Client: Which surface does this minibinder cover on the target, a DUF4406 domain-containing protein from Bacillota?

The target sequence is MNKTKYYPLVYICSPFSGDVENNVIKAQKYSRYALDKGNIPIAPHLLFPQFMSDEKERRLAMHFNYVLLGKCEEVWVFGDNISPGMAEELKIAENRNMKIKYIKEVV

The starting binder is MLSKQMYERLLDVAEEAYEDAKIELEFADDESKEFLEQLINLFDKFMDWLEKQIEELEEEEENQ

Folding the sequences together gives this model.
């Protein structure tokens, strides 16, 4: 039996701007949801605070996210409203024919 | 929390992105060069952070 299980990488597409503090808390919940479903979550809103503190590095964040998005198998979209940033991520995902799941409810 | 195995998977992905960007830099024009250097540095920081997560989990295993 194989010792290593395969876990798909999934990109967590969720709001950030506006109520930033609350949106980060939500991204934690969304990441837990994906993890509990057997996936490795890529949540940019959780990653940026860990190692990106320079304003210059934040301006690069969009391209960093797009590179990571391209490494994921699926995009999981959370929330009822699609922000401009989310729309750009979805446009890229659609152009790459990535699997996109829309998740409306997370407890 | 991600497992050590999951962080190791992410580290492999980050290394791949880092190497891809370094190859692209070799062929970059002057306009793209600074941007690619900054992006490479950002992935280097991401890899450093991932290595810290793995190291911390290894320390936890040793203390059990």
């Amino acid at each position: 039996m194989n010792k290593t299980k395969y876990y798909p990488l999934v990109y967590i597409c969720s709001p950030f701007s506006g109520d930033v503090e609350n949106n980060v808390i939500k991204a934690q919940k969304y990441s837990r949801y994906a993890l509990d479903k057997g996936n490795i979550p890529i949540a940019p809103h959780l990653l940026f605070p860990q190692f990106m503190s320079d304003e210059k590095e934040r301006r690069l964040a969009m391209h960093f996210n797009y590179v990571l998005l391209g490494k994921c198998e699926e995009v999981w979209v959370f929330g009822d409203n699609i922000s401009p940033g989310m729309a750009e991520e979805l446009k890229i995902a659609e152009n790459r024919n990535m699997k996109i799941k829309y998740i409306k409810e997370v407890v | 929390m991600l497992s050590k195995q999951m962080y190791e998977r992410l580290l492999d992905v980050a290394e791949e992105a880092y190497e891809d960007a370094k190859i692209e830099l070799e062929f970059a024009d002057d306009e793209s060069k600074e941007f690619l250097e900054q992006l490479i540095n950002l992935f280097d920081k991401f890899m450093d952070w991932l290595e810290k997560q793995i190291e911390e989990l290894e320390e936890e295993e040793e203390n059990q």

Consultant: The binder's first helix lies along the target's N-terminal loop and strands, reaching Lys71. Its second covers a largely nonpolar helical patch around target Phe51, Leu60 and Phe64. All structures and outcomes here are computational predictions, untested by experiment.

Client: What does p.Leu2Val + p.Val13Ser + p.Phe46Ile do? Binder Leu2 touches target Leu35 and Pro41, Val13 meets target Lys71, and Phe46 sits among target Leu47, Phe51, Phe64 and Leu68.

Consultant: It is computed to be strongly unfavorable, with no reliable docking. Each side chain shrinks, which probably leaves gaps, though none can be blamed individually.

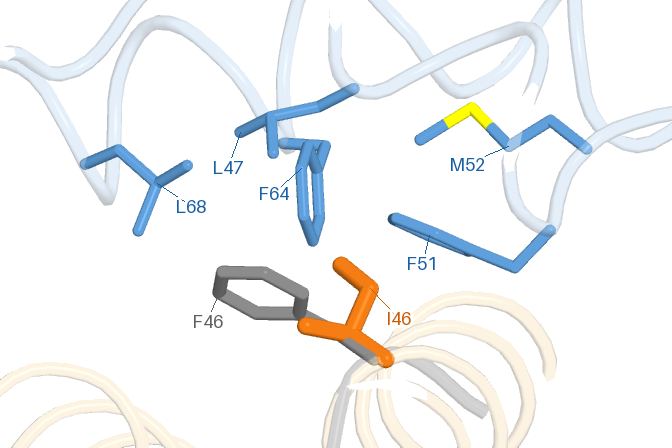
Binder p.Phe46Ile, overlaid on the earlier pose, with the old side chain gray, the new orange, and target Leu47, Phe51, Phe64 and Leu68 blue. The close-ups each come from a single predicted structure, whose polar contacts are dashed; the text goes by what most predictions agree on, which may be fewer bonds.

Client: And p.Met6Leu + p.Arg9Leu + p.Leu42Lys? Binder Met6 contacts target Tyr7, Leu35 and Ile40; Arg9 contacts target Tyr6, Leu9 and Ile40 and hydrogen-bonds to Tyr7's backbone; Leu42 contacts target Phe51, Met52, Leu60 and Phe64.

Consultant: This variant is computed to be very unfavorable, and its placement is uncertain. Burying lysine's charge among nonpolar residues is one plausible cost.

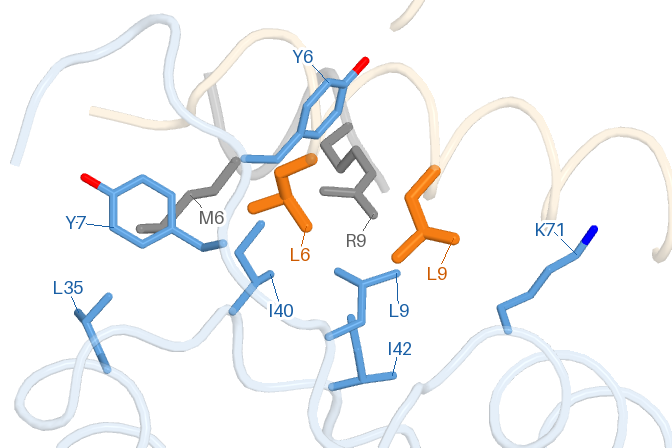
Binder p.Met6Leu and p.Arg9Leu near target Tyr7, Leu35 and Ile40.

Client: What about p.Arg9Tyr + p.Ser32Glu? Binder Arg9 has that backbone bond, while Ser32 has no stable target contact.

Consultant: The pair is computed to be highly unfavorable. No dependable pose emerges, so contacts cannot explain why.

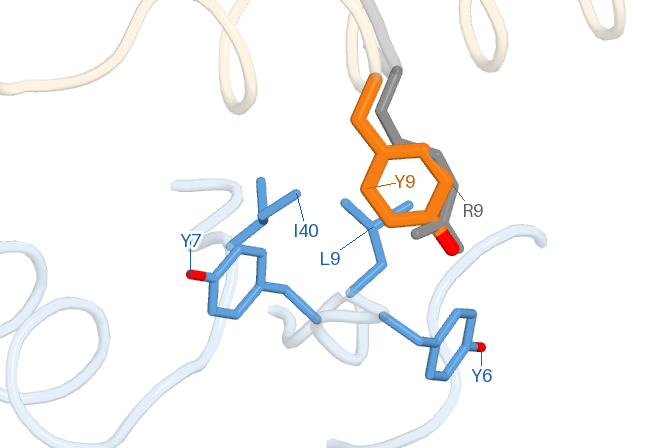
Binder p.Arg9Tyr beside target Tyr6, Tyr7, Leu9 and Ile40.

Client: How does p.Glu16Asp + p.Leu39Asn fare? Binder Glu16 packs and forms a salt bridge with target Lys71, and Leu39 rests on target Phe64.

Consultant: It is computed to be unfavorable. Asp16 keeps only the bridge, and Asn39 touches target His63 and hydrogen-bonds to Phe64's backbone. Binder Leu10 and Phe43 lose target Ile42 and Leu68, respectively. A polar bond may be poor compensation for lost packing.

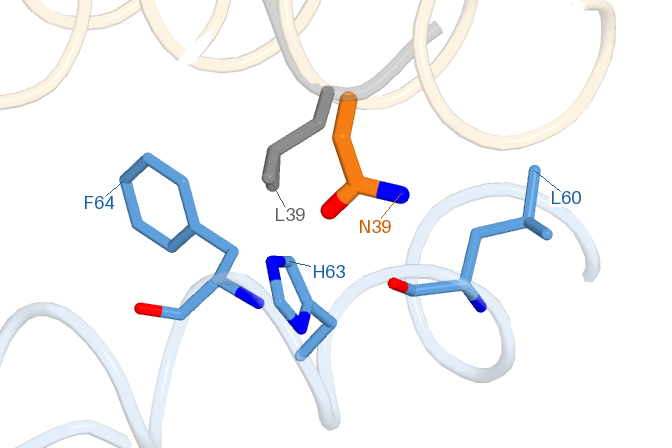
Binder p.Leu39Asn beside target Leu60, His63 and Phe64.

Client: And p.Gln5Asp + p.Asp20Glu + p.Gln38Arg? Binder Gln5 hydrogen-bonds to target Lys5's backbone, Asp20 pairs with target Lys71, and Gln38 lies against target Leu60.

Consultant: This is computed to be favorable and becomes the best design so far, carrying all three mutations forward. Asp5 has no lasting contact, Glu20 retains the bridge, and Arg38 stays on Leu60 while pairing with target Glu57. That added charge pair may help, but it is not isolated.

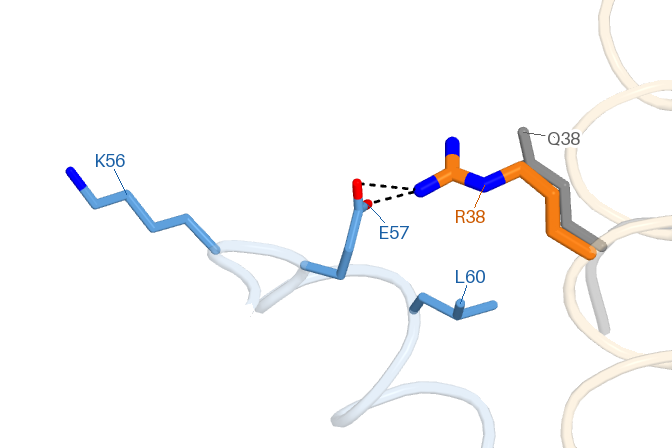
Binder p.Gln38Arg near target Lys56, Glu57 and Leu60.

Client: What does p.Arg9Tyr + p.Ser32Glu do on this background? Binder Arg9 bonds to target Tyr7 and touches Leu9 and Ile40; Ser32 has no steady partner.

Consultant: Here it is computed to be neutral and is not kept. Tyr9 trades the bond for packing across target Lys3, Tyr6, Tyr7, Leu9 and Ile40, while Glu32 remains unengaged. Binder Asp5 gains target Tyr7, and Val13 target Leu9. The pair's effect evidently depends on background.

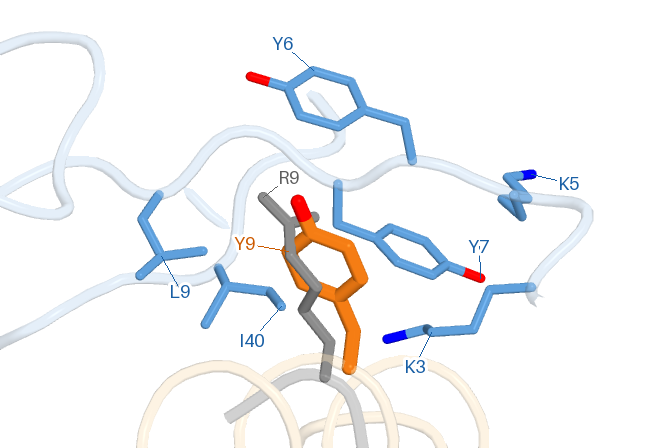
Binder p.Arg9Tyr near target Lys3, Tyr6, Tyr7 and Ile40.

Client: And p.Arg9Tyr + p.Glu26Lys? Binder Arg9 starts with the same contacts, and Glu26 has no persistent ones.

Consultant: That combination is computed to be unfavorable. Tyr9 packs much as before and Lys26 finds no partner. Binder Leu42 gains target Phe48, while Lys45 loses target Phe51. These shifts offer no clear explanation.

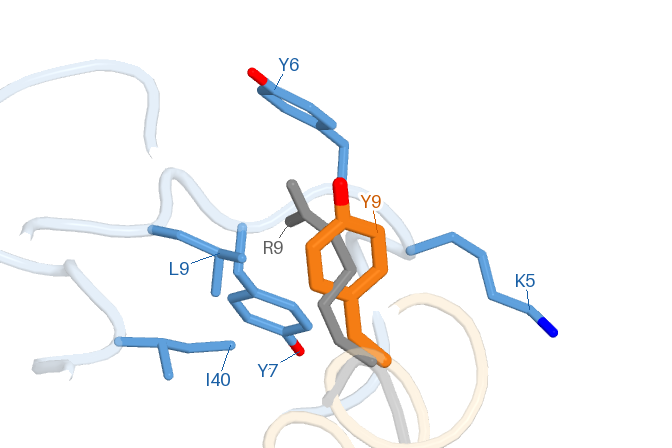
Binder p.Arg9Tyr against target Tyr6, Tyr7, Leu9 and Ile40.

Client: What of p.Arg9Glu + p.Leu39Val? Alongside binder Arg9 at target Tyr7, this changes Leu39, now touching target Leu60, His63 and Phe64.

Consultant: The result is computed to be sharply unfavorable, without a trustworthy pose. Glutamate cannot donate arginine's hydrogen bond, and valine is shorter and less suited to helices; either could matter.

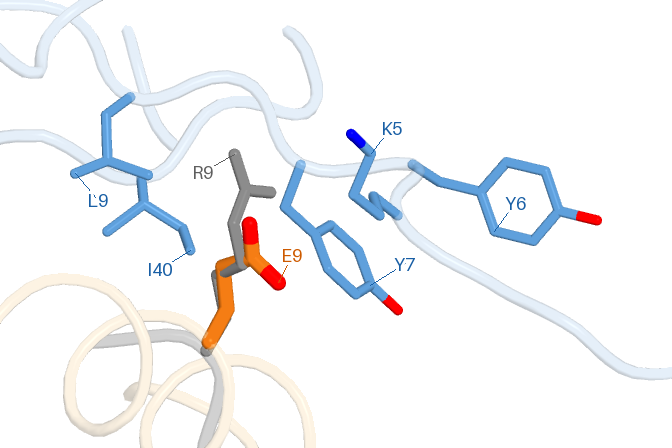
Binder p.Arg9Glu near target Tyr7, Leu9 and Ile40.

Client: How about p.Glu20Arg + p.Leu39Ala + p.Phe43Met? Binder Glu20 pairs with target Lys71, Leu39 touches target Phe64, and Phe43 covers target Phe64, Val67 and Leu68.

Consultant: Together they are computed to be very unfavorable, leaving the docking unresolved. Arginine could repel Lys71, while the other mutations likely thin the nonpolar packing.

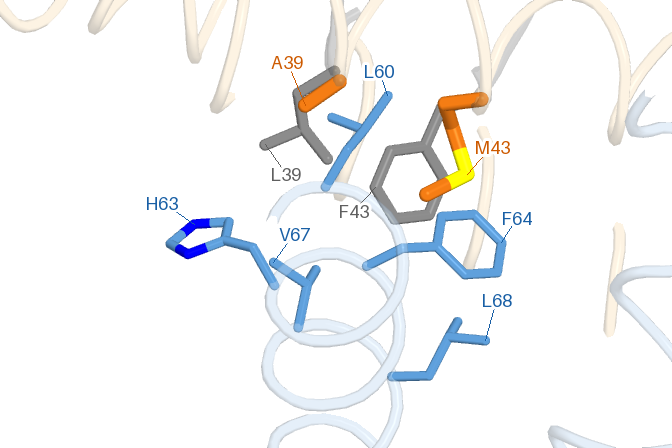
Binder p.Leu39Ala and p.Phe43Met, overlaid on the earlier pose, near target Leu60, Phe64 and Val67.

Client: And p.Arg9Tyr + p.Tyr18Arg? Binder Arg9 bonds to target Tyr7, and Tyr18 has no regular target contact.

Consultant: This variant is computed to be favorable, so both mutations join the best design so far. Tyr9 lies on target Tyr6, Tyr7, Leu9 and Ile40, and Arg18 stays unengaged. Binder Asp5 and Val13 again gain their contacts, while Phe43 loses target Leu68 and Trp49 loses target Phe51. Similar tyrosine packing accompanied neutral and unfavorable results, so it cannot alone explain the gain. Arg18 may act indirectly.

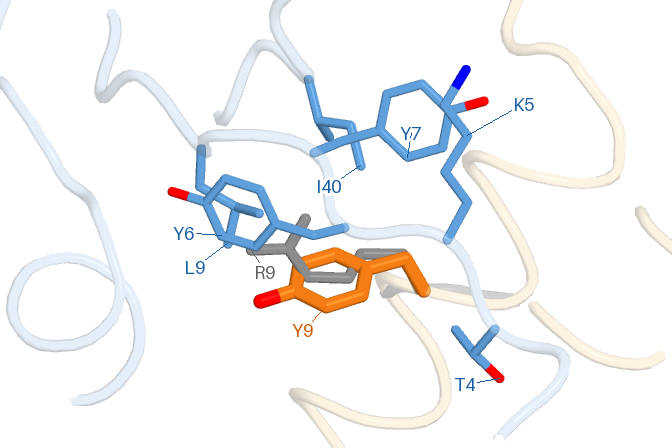
Binder p.Arg9Tyr alongside target Tyr6, Tyr7, Leu9 and Ile40.

Client: What happens with p.Asp5Glu + p.Tyr9Asn + p.Leu10Glu? Binder Asp5 touches target Tyr7, Tyr9 spans that same patch, and Leu10 contacts target Ile40 and Ile42.

Consultant: The set is computed to be strongly unfavorable. Glu5 keeps Tyr7, but Asn9 retains only Ile40 and Glu10 only Ile42. Binder Met6 also shifts from target Tyr7 toward Pro41. Polar side chains probably cover this hydrophobic strand poorly.

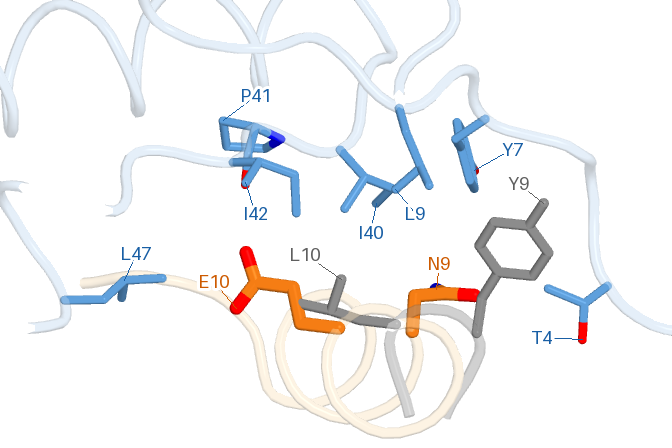
Binder p.Tyr9Asn and p.Leu10Glu near target Tyr7, Ile40 and Ile42.

Client: And p.Asp12Tyr + p.Asn63Gln? Binder Asp12 packs and hydrogen-bonds with target Thr4, while Asn63 has no consistent partner.

Consultant: It is computed to be neutral and is left behind. Tyr12 only grazes Thr4, Gln63 adds no contact, and binder Glu16 loses its bridge to target Lys71. Both polar links seem dispensable here.

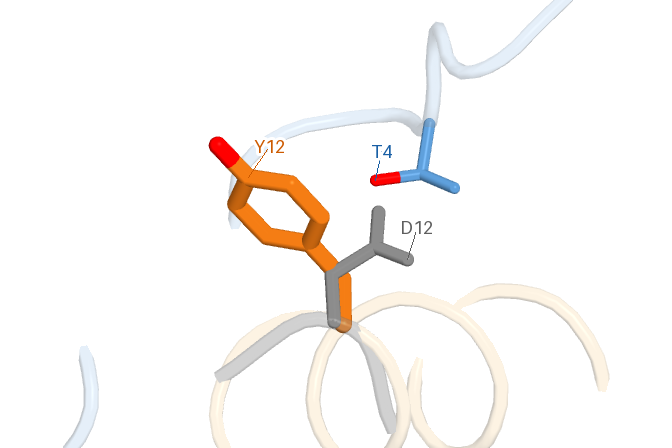
Binder p.Asp12Tyr beside target Thr4.

Client: What about p.Asp12Tyr + p.Lys45Ser? Binder Asp12 holds target Thr4, and Lys45 leans on target Phe51.

Consultant: The effect is computed to be negligible, so neither is kept. Both new side chains merely brush those partners, and binder Leu2 loses target Leu35. These contacts probably contribute little.

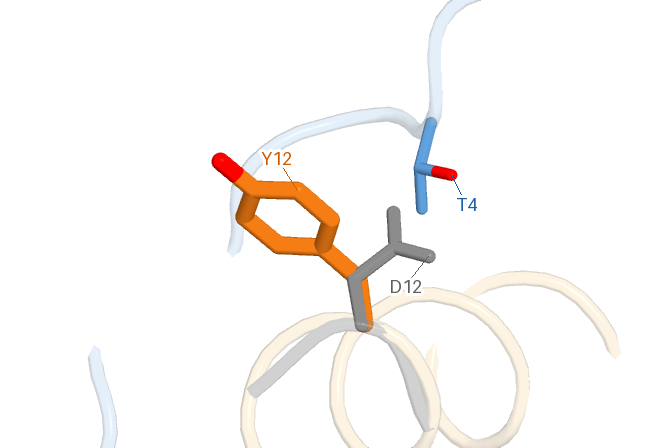
Binder p.Asp12Tyr near target Thr4.

Client: And p.Met6Val + p.Tyr9Glu + p.Leu42Tyr? Binder Met6 and Tyr9 share target Tyr7 and Ile40, while Leu42 sits among target Phe51, Met52, Leu60 and Phe64.

Consultant: This is computed to be highly unfavorable, with no convincing pose. The first helix loses nonpolar bulk, and tyrosine may crowd the space that leucine fills.

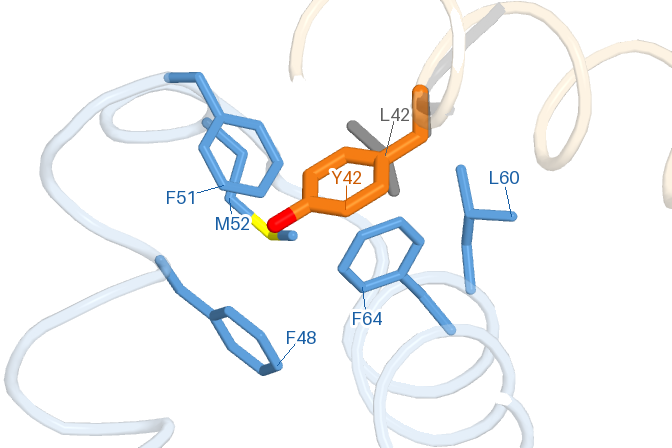
Binder p.Leu42Tyr, overlaid on the earlier pose, among target Phe51, Met52, Leu60 and Phe64.

Client: How does p.Met6Leu + p.Tyr9Met do? Besides their shared partners, binder Met6 reaches target Leu35, and Tyr9 reaches target Tyr6 and Leu9.

Consultant: The pair is computed to be very unfavorable. Both replacements touch only target Ile40. Binder Leu2 loses target Leu35 and Pro41, and Asp5 loses target Tyr7. Shape and reach apparently matter here as well as hydrophobicity.

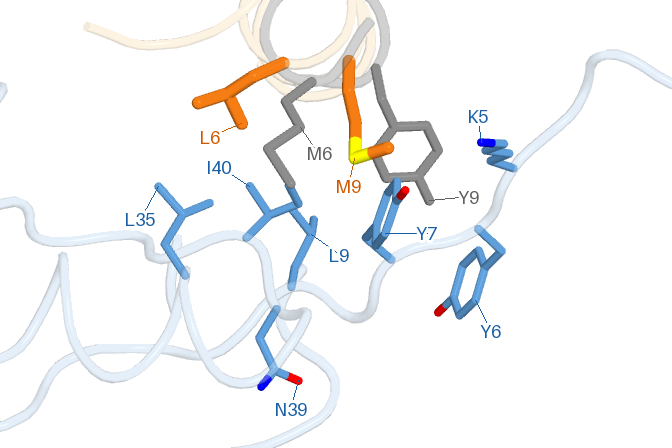
Binder p.Met6Leu and p.Tyr9Met near target Tyr7, Leu35 and Ile40.

Client: And p.Leu10Trp + p.Leu42Val + p.Lys45Ile? Binder Leu10 contacts target Ile40 and Ile42, while Leu42 and Lys45 both meet target Phe51.

Consultant: They are computed to be strongly unfavorable, and no reliable complex results. Tryptophan may be too large, and the beta-branched replacements could weaken the second helix.

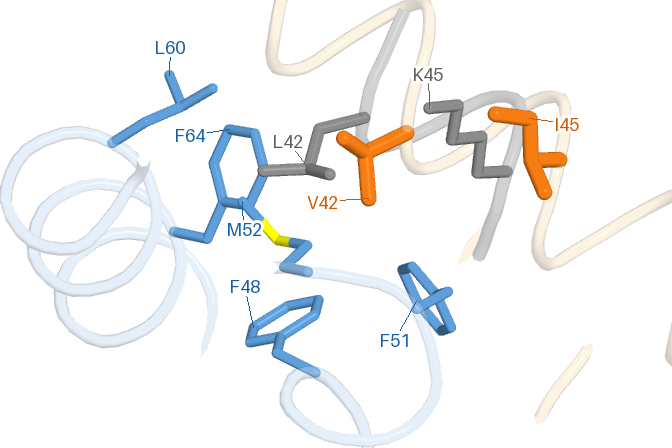
Binder p.Leu42Val and p.Lys45Ile near target Phe51, Met52 and Phe64.

Client: What of p.Glu8Gln + p.Leu39Tyr? Binder Glu8 scarcely reaches target Thr4, and Leu39 fits against target Leu60, His63 and Phe64.

Consultant: This variant is computed to be sharply unfavorable, with uncertain docking. Tyrosine is the likelier cause, given Glu8's marginal contact. With the smaller replacements also faring poorly, leucine's shape seems suited here, though no variant isolates it.

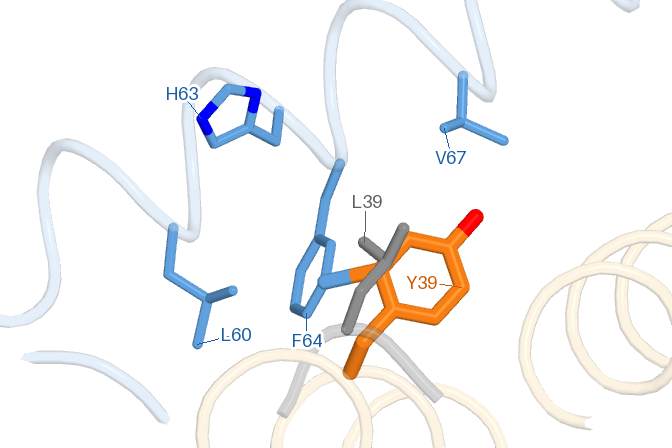
Binder p.Leu39Tyr beside target Leu60, His63, Phe64 and Val67.

Client: And p.Asp12Glu + p.Glu20Leu + p.Phe46Leu? Binder Asp12 bonds to target Thr4, Glu20 pairs with target Lys71, and Phe46 contacts target Leu47, Phe51, Phe64 and Leu68.

Consultant: The combination is computed to be very unfavorable, lacking a dependable pose. Removing both a charge partner and an aromatic ring probably matters more than lengthening the acid.

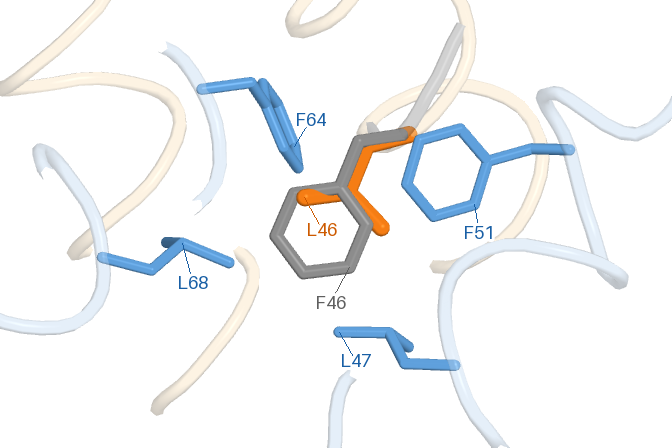
Binder p.Phe46Leu, overlaid on the earlier pose, among target Leu47, Phe51, Phe64 and Leu68.

Client: Which design comes out best overall?

Consultant: The one carrying p.Gln5Asp + p.Arg9Tyr + p.Tyr18Arg + p.Asp20Glu + p.Gln38Arg. It is computed to be far more favorable than the start, with a confidently predicted interface.

Its sequence is MLSKDMYEYLLDVAEEAREEAKIELEFADDESKEFLERLINLFDKFMDWLEKQIEELEEEEENQ

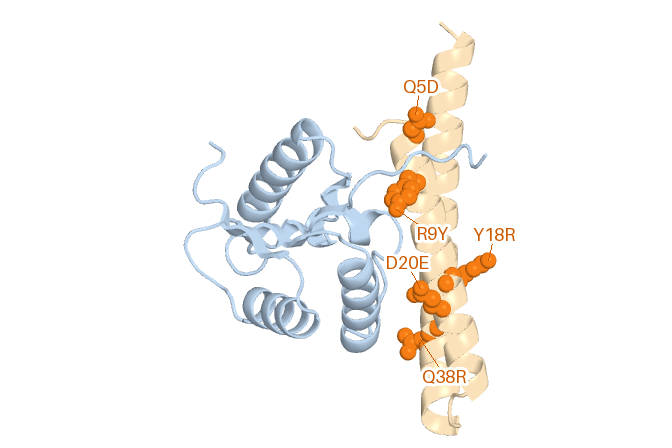
The final complex, with the target pale blue, the binder pale orange, and side chains differing from the start as orange spheres.

Client: What does this target want from a binder?

Consultant: The predictions favor closely fitted nonpolar side chains on both helices, although the combined mutations leave individual roles inferred. Binder Met6, Leu10 and, in a suitable background, Tyr9 cover the target's Tyr7, Ile40 and Ile42 region. Binder Leu39, Leu42, Phe43 and Phe46 surround target Phe64, with Phe35 and Trp49 extending the patch.

Around these, the predictions favor complementary charges: an acid at binder position 20 for target Lys71, and arginine at 38 for target Glu57. Binder positions 12 and 45 appear tolerant. They argue against polar or charged residues in the nonpolar patches, shrinking the phenylalanines, and swapping the interface leucines for smaller or bulkier side chains.